# Reading an antibody interface on a Flavobacterium helix-turn-helix protein

The starting design is an antibody Fv set against an HTH hxlR-type domain-containing protein from Flavobacterium. All structures and binding effects here are computed; none is measured.

Target: MKIKTQDNFPQNNPETSDAVANKNDIIPIMDALYVINGKWRIPIMITLMEGSKRFGEIQKEIDKITSKVLAHELKEMELNSFVEKKTCDESPLRAEYTLTQYSLLLEPVLSSLRDFGILHRKKIREQAV

Starting design: VH: EVQLVQSGPELKKPGASVKVSCKASGYTLTDYPINWVRQAPGQGLEWMGWIITLVAKPTYADDFKGRFVFSLDTSVSTAYLQISSLKAEDTAVYYCERILPYSNWGQGTLVTVSS VL: DIQVTQSPSSLSASVGDRVTITCITSTDVRKALNWYQQKPGKVPKLLISGASNLQPGVPSRFSGSGSGTDFTLTISSLQPEDVATYYCLQKRYRPRTFGQGTKVEIK

Computed backbone of the complex, before any changes:
Amino acid sequence: MKIKTQDNFPQNNPETSDAVANKNDIIPIMDALYVINGKWRIPIMITLMEGSKRFGEIQKEIDKITSKVLAHELKEMELNSFVEKKTCDESPLRAEYTLTQYSLLLEPVLSSLRDFGILHRKKIREQAV
Amino acid sequence: EVQLVQSGPELKKPGASVKVSCKASGYTLTDYPINWVRQAPGQGLEWMGWIITLVAKPTYADDFKGRFVFSLDTSVSTAYLQISSLKAEDTAVYYCERILPYSNWGQGTLVTVSS
Amino acid sequence: DIQVTQSPSSLSASVGDRVTITCITSTDVRKALNWYQQKPGKVPKLLISGASNLQPGVPSRFSGSGSGTDFTLTISSLQPEDVATYYCLQKRYRPRTFGQGTKVEIK
């Protein structure tokens, strides 16, 4: 079997050639998905959107997350600059976690995902009836 | 230590423009976002929007899209609110607030719009 | 926009009284609600973040509770320095929206 380059291939079709030719969008989209992907990252982000919280408070808000998994996720999020650990001056030294300014850049992404998820859930419910 | 010092009161005619400054000290302006909050005389607080100072990206509440512009000049550690085509209903105190890690408020800037 | 309704709009109480201010949101905001104090002629001050998290330097007589749509700020024993207007702010949805305020005075 042989594959040949064809001189007759349609080129410069603005509806298809630019979309197909621009594979550079895949890598940055996959990088963004890596940041938000996983069972726990979005739940942790949403929990911290309410304000800073201690480790145990985060764990209580997220059903069935273990201390080991939460510690791992918070560490990864801290290394990626999505979460920071701070000390409360009002009481004995205790650590709290808060979202960084960097993680606020994800808000439009999360809003778009929510909006699509709402529409998709409505579509699925209507099909199942 | 953290301070947000705003520019002084402004008296303007309808149709004019104003630029309120909010100078940050005690921290790096681009480390934390800045809220803008309005309070008309005798009225409550109104969230206008914020600017993510890391990338100078503003977000506006719907009532403040158009004539209201948030901006930064990092060389002088200052956030700005510009209001164009001023109307009488723009008469208010305008506050800047740093939200993270703790809430710190500027002293407010009274903008009065009258003919 | 999310409607945020405070009640009462004003109240007058004696020193030592327990004061309760209610904030009701038009949709579920979970615990994404702040409480602010604005003393006469002063700038606003954040008292409580995330429905119940007391901010540094805020007296322990202040507390917040609630989740979903119904929230309460409580002053367990009103003091003269607590004369102020109190605002709640929902921060789950954009735009963030303040309640209309509750003015607290001493009899």
């Amino acid at each position: 079997m042989k594959i040949k380059t064809q001189d007759n291939f349609p080129q410069n079709n603005p509806e298809t050639s630019d979309a197909v030719a621009n594979k550079n969008d895949i890598i940055p989209i996959m990088d963004a998905l890596y940041v938000i992907n996983g069972k726990w990252r979005i739940p942790i982000m949403i929990t911290l959107m309410e304000g800073s919280k201690r480790f145990g408070e985060i764990q209580k808000e997220i059903d069935k997350i273990t201390s080991k998994v939460l510690a791992h996720e918070l560490k990864e999020m801290e290394l990626n600059s999505f979460v920071e650990k701070k000390t409360c001056d009002e009481s004995p030294l205790r650590a709290e976690y808060t979202l960084t300014q960097y993680s606020l850049l994800l808000e439009p992404v999360l809003s778009s995902l929510r909006d699509f998820g709402i529409l998709h859930r409505k579509k699925i419910r209507e099909q199942a009836v | 230590e953290v301070q947000l010092v705003q520019s002084g009161p402004e008296l303007k005619k309808p149709g004019a423009s104003v630029k309120v400054s909010c100078k940050a000290s005690g921290y790096t302006l681009t480390d934390y976002p800045i809220n803008w909050v309005r309070q008309a005389p005798g009225q409550g607080l109104e969230w206008m929007g914020w600017i993510i100072t890391l990338v100078a990206k503003p977000t506006y509440a719907d009532d403040f899209k158009g004539r209201f512009v948030f901006s930064l000049d990092t060389s002088v550690s200052t956030a700005y609110l510009q209001i164009s085509s001023l109307k009488a209903e723009d008469t208010a105190v305008y506050y800047c607030e740093r939200i993270l890690p703790y809430s710190n408020w500027g002293q407010g800037t009274l903008v009065t719009v009258s003919s | 926009d999310i409607q945020v309704t405070q009640s009462p709009s004003s109240l007058s109480a004696s020193v030592g009284d327990r004061v309760t201010i209610t904030c009701i949101t038009s949709t579920d905001v979970r615990k994404a609600l702040n409480w602010y104090q604005q003393k006469p002629g002063k700038v606003p001050k954040l008292l409580i973040s995330g429905a119940s998290n007391l901010q540094p330097g805020v007296p322990s007589r202040f507390s917040g509770s609630g989740s979903g749509t119904d929230f309460t700020l409580t002053i367990s024993s009103l003091q003269p320095e607590d004369v102020a207007t109190y605002y709640c702010l929902q921060k789950r949805y954009r735009p963030r929206t303040f309640g209309q305020g509750t003015k607290v005075e001493i009899k």

Binder residues carry the prefix H: (heavy) or L: (light) and are numbered sequentially along each chain; unprefixed residues are the target's. CDR-H1 and CDR-H2 gather around the helix bearing Gln101, Leu104 and Leu105. The light chain surrounds Glu50 on another helix and forms salt bridges with Glu50, Glu61 and Glu107. Each step alters the template, meaning the best design so far, and is compared with it.

## Step 1: H:I52V

Does H:I52V compromise recognition of the target?

Result: Yes, predicted recognition is compromised, and the template stands.

In CDR-H2, H:Ile52 packs against Gln101, Leu104 and Leu105. Valine keeps the branched, nonpolar character but is one carbon shorter. It may fill the space less well in these surroundings, though the variant yields no reliable pose to check.

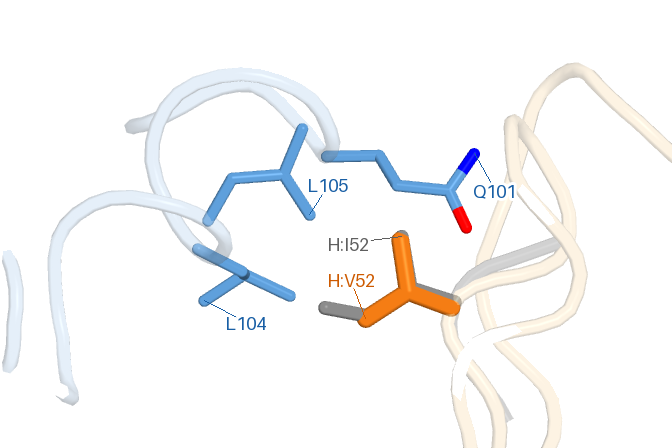
H:I52V beside Gln101, Leu104 and Leu105, with the old side chain gray, the new one orange and target residues blue. Here and below, any dashes link polar atoms that lie close in one sampled model; the text follows the consensus of the predictions, so the two can differ.

## Step 2: L:N53R/R92M

Does L:N53R/R92M improve binding to the target?

Result: Yes, in the prediction, and this becomes the template.

In CDR-L2, L:Arg53 keeps the asparagine's hydrogen bond to the Ser52 backbone and adds salt bridges with Glu57 and Glu96, despite the like charge of nearby Arg54. In CDR-L3, methionine replaces an arginine that had no steady contact and just brushes Met49. L:Arg30 also gains packing on Ile46. The new charge pairs plausibly help, but neither substitution is tested alone.

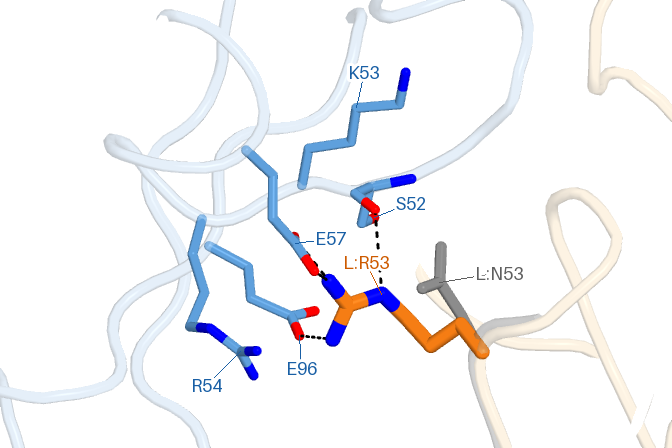
L:N53R with Ser52, Arg54, Glu57 and Glu96.

## Step 3: H:I52W

Were the binder to carry H:I52W, how would it fare against the template?

Result: Likely far worse, so the template stays.

Tryptophan puts a broad, rigid double ring where isoleucine meets Gln101, Leu104 and Leu105. The complex cannot be placed with confidence. Crowding against the helix is a reasonable inference, since a hydrophobic side chain must also fit its space.

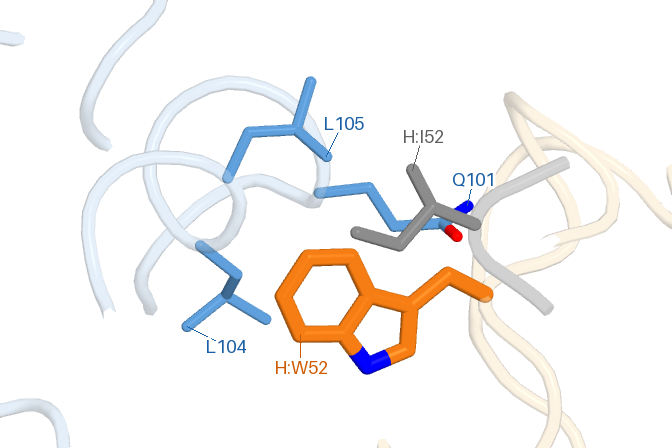
H:I52W next to Gln101, Leu104 and Leu105.

## Step 4: L:K31N/S49N

Does L:K31N/S49N compromise recognition of the target?

Result: Yes, severely in the prediction, and the pair is dropped.

L:Lys31 in CDR-L1 packs on Glu50, shares a backbone hydrogen bond with it and forms a salt bridge with Glu61. Framework L:Ser49 only grazes Glu50 and Gly51. Asparagine lacks lysine's reach and charge, which may matter on this acidic surface, but no dependable pose emerges and either substitution could be responsible.

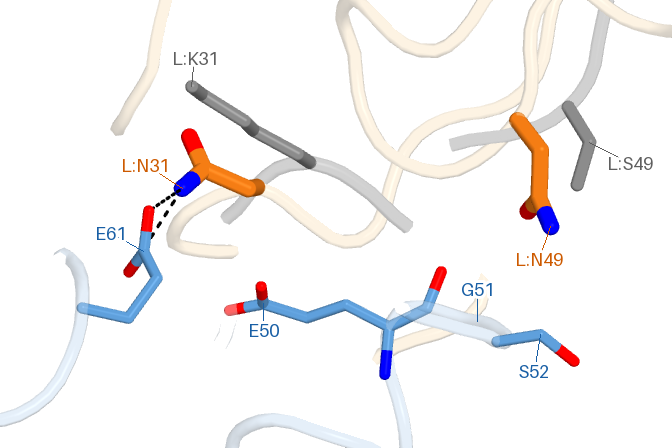
L:K31N/S49N near Glu50, Gly51 and Glu61.

## Step 5: H:D31S

Does H:D31S improve binding to the target?

Result: No, it is predicted to be roughly neutral, and the template keeps aspartate.

This CDR-H1 position makes a backbone hydrogen bond to Gln101 with either residue, which suggests that the negative charge adds little. Elsewhere, L:Met92 settles against Met49 without a clear overall benefit.

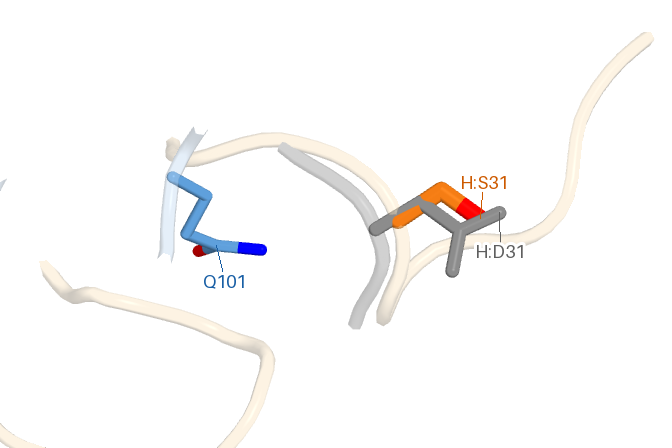
H:D31S beside Gln101.

## Step 6: H:L54H/L:R53T/R94Y

How would a binder carrying H:L54H/L:R53T/R94Y compare with the template?

Result: Likely worse, and none of the three is kept.

The pose shifts. In CDR-H2, H:His54 still packs on Gln101 but loses leucine's backbone hydrogen bond there and its contact with Tyr102. L:Thr53 retains none of arginine's bonds. In CDR-L3, L:Tyr94 trades the Glu107 salt bridge for packing on Pro108 and a backbone hydrogen bond to Ser111, while L:Arg96 pairs with Glu107 instead. The losses apparently outweigh the gains, though their shares are unknown.

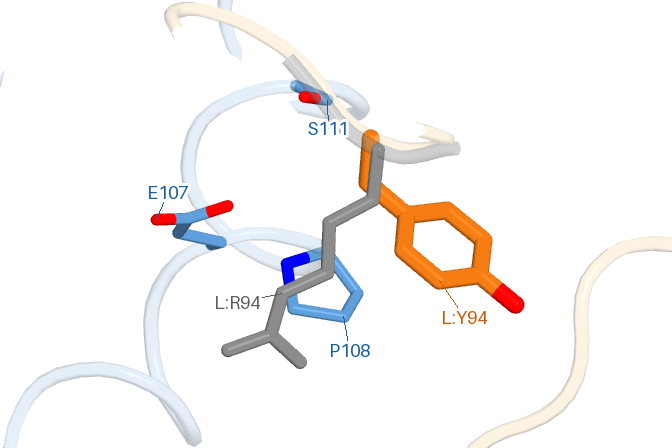
L:R94Y with Glu107, Pro108 and Ser111, the old binder laid onto the new pose.

## Step 7: H:D31H/I52H/L:A32Y

Does H:D31H/I52H/L:A32Y compromise recognition of the target?

Result: Yes, the computed loss is large, and the template is unchanged.

Rings arrive at three contact positions: H:Asp31 by Gln101, H:Ile52 on the leucine pair, and the small L:Ala32 of CDR-L1 against Glu50. Polar histidine seems a poor partner for leucines, and tyrosine may crowd Glu50. Without a trustworthy pose, both remain conjectures.

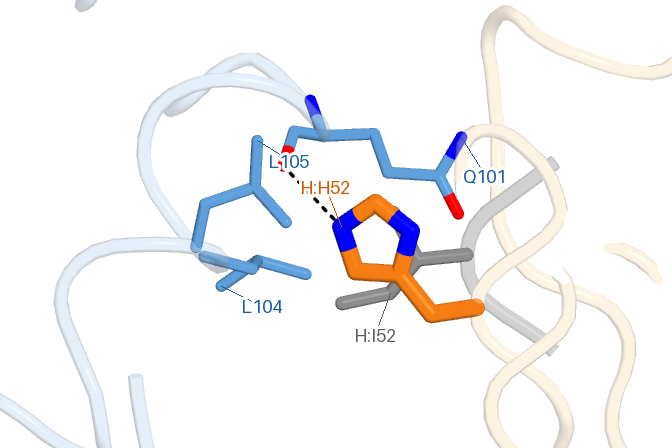
H:I52H against Gln101, Leu104 and Leu105.

## Step 8: H:Y32F/L54Y/L:R53Y

Does H:Y32F/L54Y/L:R53Y improve binding to the target?

Result: No, it makes predicted binding far worse and is set aside.

Phenylalanine lacks the hydroxyl that lets H:Tyr32 in CDR-H1 hydrogen-bond to Glu84. H:Tyr54 adds bulk beside Gln101 and Tyr102, and L:Tyr53 cannot form salt bridges with Glu57 or Glu96. Any of these might contribute; the binding arrangement is too uncertain to say.

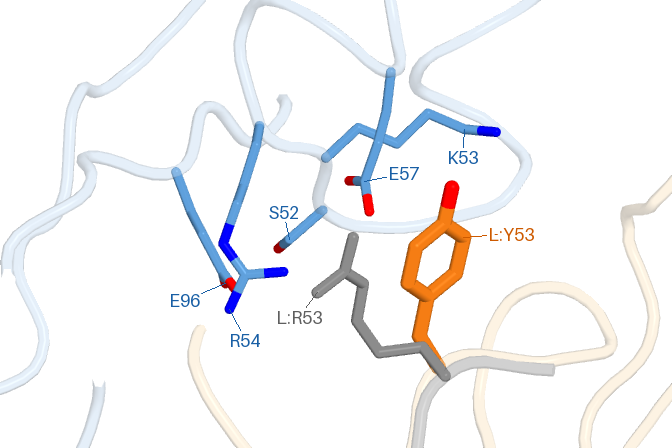
L:R53Y among Ser52, Arg54, Glu57 and Glu96.

## Step 9: L:K31Y/A32N

Were the binder to carry L:K31Y/A32N, how would it fare?

Result: Likely much worse than the template, which remains in place.

L:Asn32 packs on Glu50 as alanine did, but L:Tyr31 hardly reaches it and loses both the backbone hydrogen bond and the Glu61 salt bridge. The binder shifts, gaining a contact between H:Lys57 and Phe9 while giving up packing on Ile46, Leu104 and Glu107. Together with step 4, this suggests that L:Lys31 helps hold the pose, although it is never changed alone.

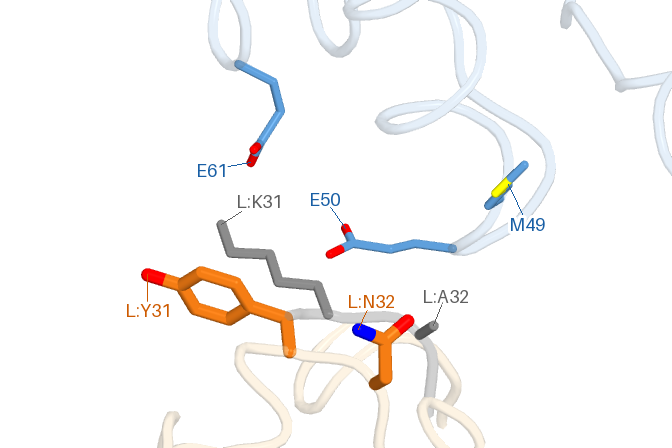
L:K31Y/A32N with Met49, Glu50 and Glu61.

## Step 10: H:P33N

Does H:P33N compromise recognition of the target?

Result: Yes, predicted recognition suffers badly, so proline stays.

H:Pro33 in CDR-H1 offers a compact, nonpolar surface to Gln101. Asparagine brings an amide that needs hydrogen-bond partners and may sit poorly in that space. No convincing pose is available to confirm this.

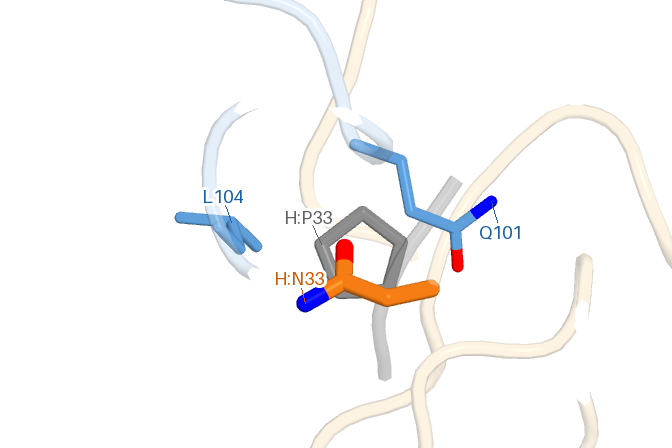
H:P33N near Gln101 and Leu104.

## Step 11: L:R94L

Does L:R94L improve binding to the target?

Result: Yes, predicted binding improves, giving a new template.

Leucine gives up arginine's salt bridge with Glu107 but packs on both Glu107 and Pro108. H:Trp50 also gains Glu107 and L:Met92 packs on Ile46 and Met49, while H:Pro101 leaves Lys86. An exposed salt bridge competes with water, so covering the proline ring and the glutamate's nonpolar stem may be worth more.

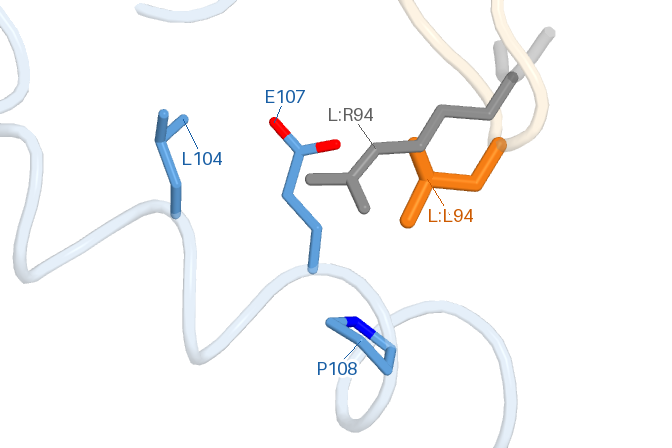
L:R94L with Leu104, Glu107 and Pro108.

## Step 12: H:L54E

How would the binder fare against the template if it carried H:L54E?

Result: Likely better, and the substitution is carried forward.

H:Glu54 keeps the backbone hydrogen bond to Gln101 but loses leucine's packing on Tyr102. H:Trp50 also leaves Glu107, and L:Gly50 loses its backbone bond with Glu50. These contacts do not explain the gain.

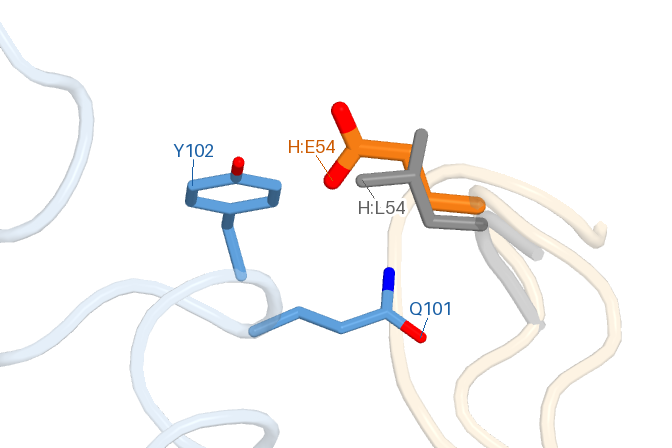
H:L54E beside Gln101 and Tyr102.

## Step 13: H:E54D/L:M92R/L94N

Does H:E54D/L:M92R/L94N compromise recognition of the target?

Result: Yes, heavily in the prediction, and the template is retained.

The shorter H:Asp54 packs on Gln101 without the backbone hydrogen bond. L:Arg92 abandons methionine's contacts with Ile46 and Met49, and L:Asn94 keeps Glu107 but loses Pro108. The template's salt bridge between L:Arg96 and Glu107 disappears, and L:Arg30 approaches the like charge of Lys53. Lost nonpolar packing in CDR-L3 is a plausible cause, though not an isolated one.

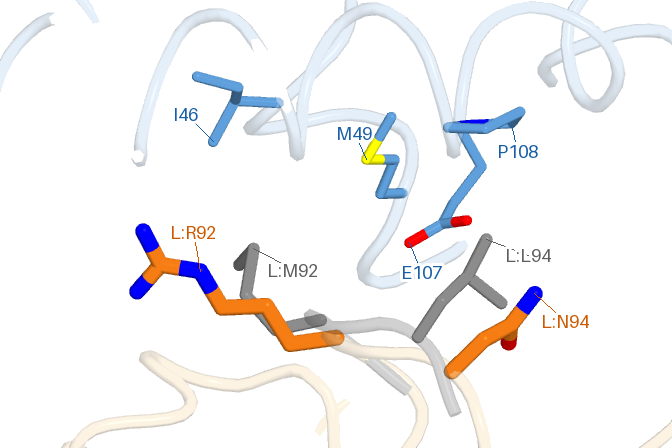
L:M92R/L94N with Ile46, Met49, Glu107 and Pro108.

## Step 14: H:P33A/I52V/L:K91H

Does H:P33A/I52V/L:K91H improve binding to the target?

Result: Yes, as modelled, and all three are kept.

H:Ala33 exchanges proline's packing on Gln101 and Leu104 for a backbone hydrogen bond to Gln101, while H:Glu54 loses its own. H:Val52 holds all of isoleucine's contacts. In CDR-L3, L:His91 still packs on Glu50, but its hydrogen bond moves from the Glu50 backbone to that of Met49. H:Leu100 gains Leu99 and Thr100, and H:Trp50 regains Glu107.

Smaller side chains may let the heavy chain settle closer, but the credit belongs to the group. Valine alone fared worse in step 1, so its effect seems to depend on the rest of the design.

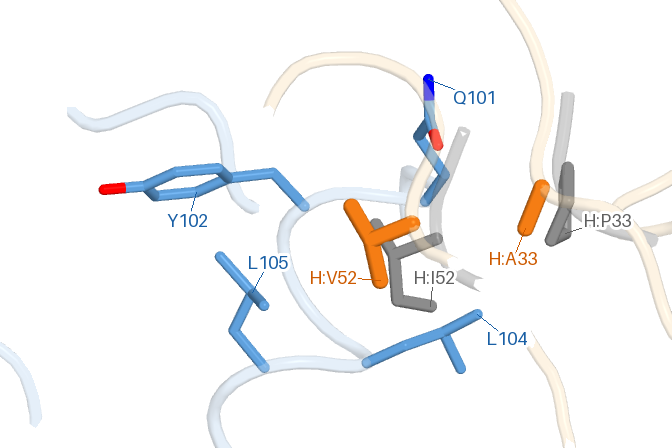
H:P33A/I52V with Gln101, Tyr102, Leu104 and Leu105.

## The resulting design

The best design overall comes from step 14 and carries H:P33A/I52V/L54E/L:N53R/K91H/R92M/R94L. Its modelled interface is confident, and it is predicted to bind far better than the start.

Final design: VH: EVQLVQSGPELKKPGASVKVSCKASGYTLTDYAINWVRQAPGQGLEWMGWIVTEVAKPTYADDFKGRFVFSLDTSVSTAYLQISSLKAEDTAVYYCERILPYSNWGQGTLVTVSS VL: DIQVTQSPSSLSASVGDRVTITCITSTDVRKALNWYQQKPGKVPKLLISGASRLQPGVPSRFSGSGSGTDFTLTISSLQPEDVATYYCLQHMYLPRTFGQGTKVEIK

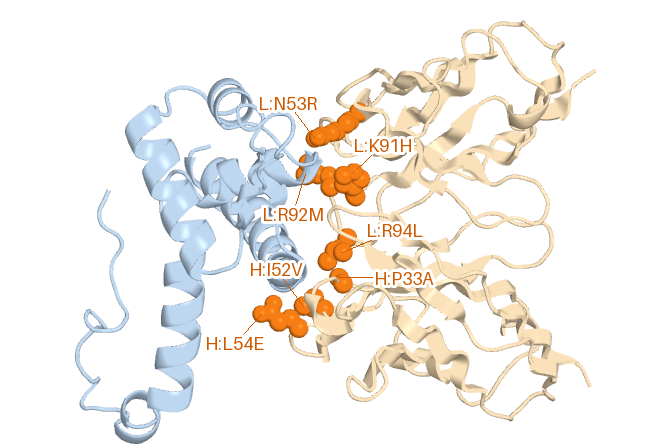
The whole final complex, target pale blue and binder pale orange, with side chains that differ from the start as orange spheres.

## What this target wants

Around Gln101, the predictions favor backbone hydrogen bonds, made by H:Thr30, H:Asp31, H:Ala33 and H:Thr53. Leu104 and Leu105 take nonpolar cover from H:Trp50, H:Leu100 and a compact branched residue at H:52, isoleucine or valine depending on context. H:54 does better with glutamate than leucine, for reasons that remain unclear.

On the light chain, the favored designs bring L:Arg30 and L:Lys31 to the acidic surface around Glu50 and Glu61, with L:His91 alongside, L:Arg53 at Glu96 and L:Arg96 at Glu107. They use nonpolar side chains where the target offers packing: L:Met92 on Ile46 and Met49, and L:Leu94 on Glu107 and Pro108.

The predictions argue against tryptophan at H:52 and asparagine at H:33. On weaker evidence from combined substitutions, they also discourage removing the positive charge at L:31 or L:53, putting rings at H:54, enlarging L:Ala32, and making L:92 and L:94 polar.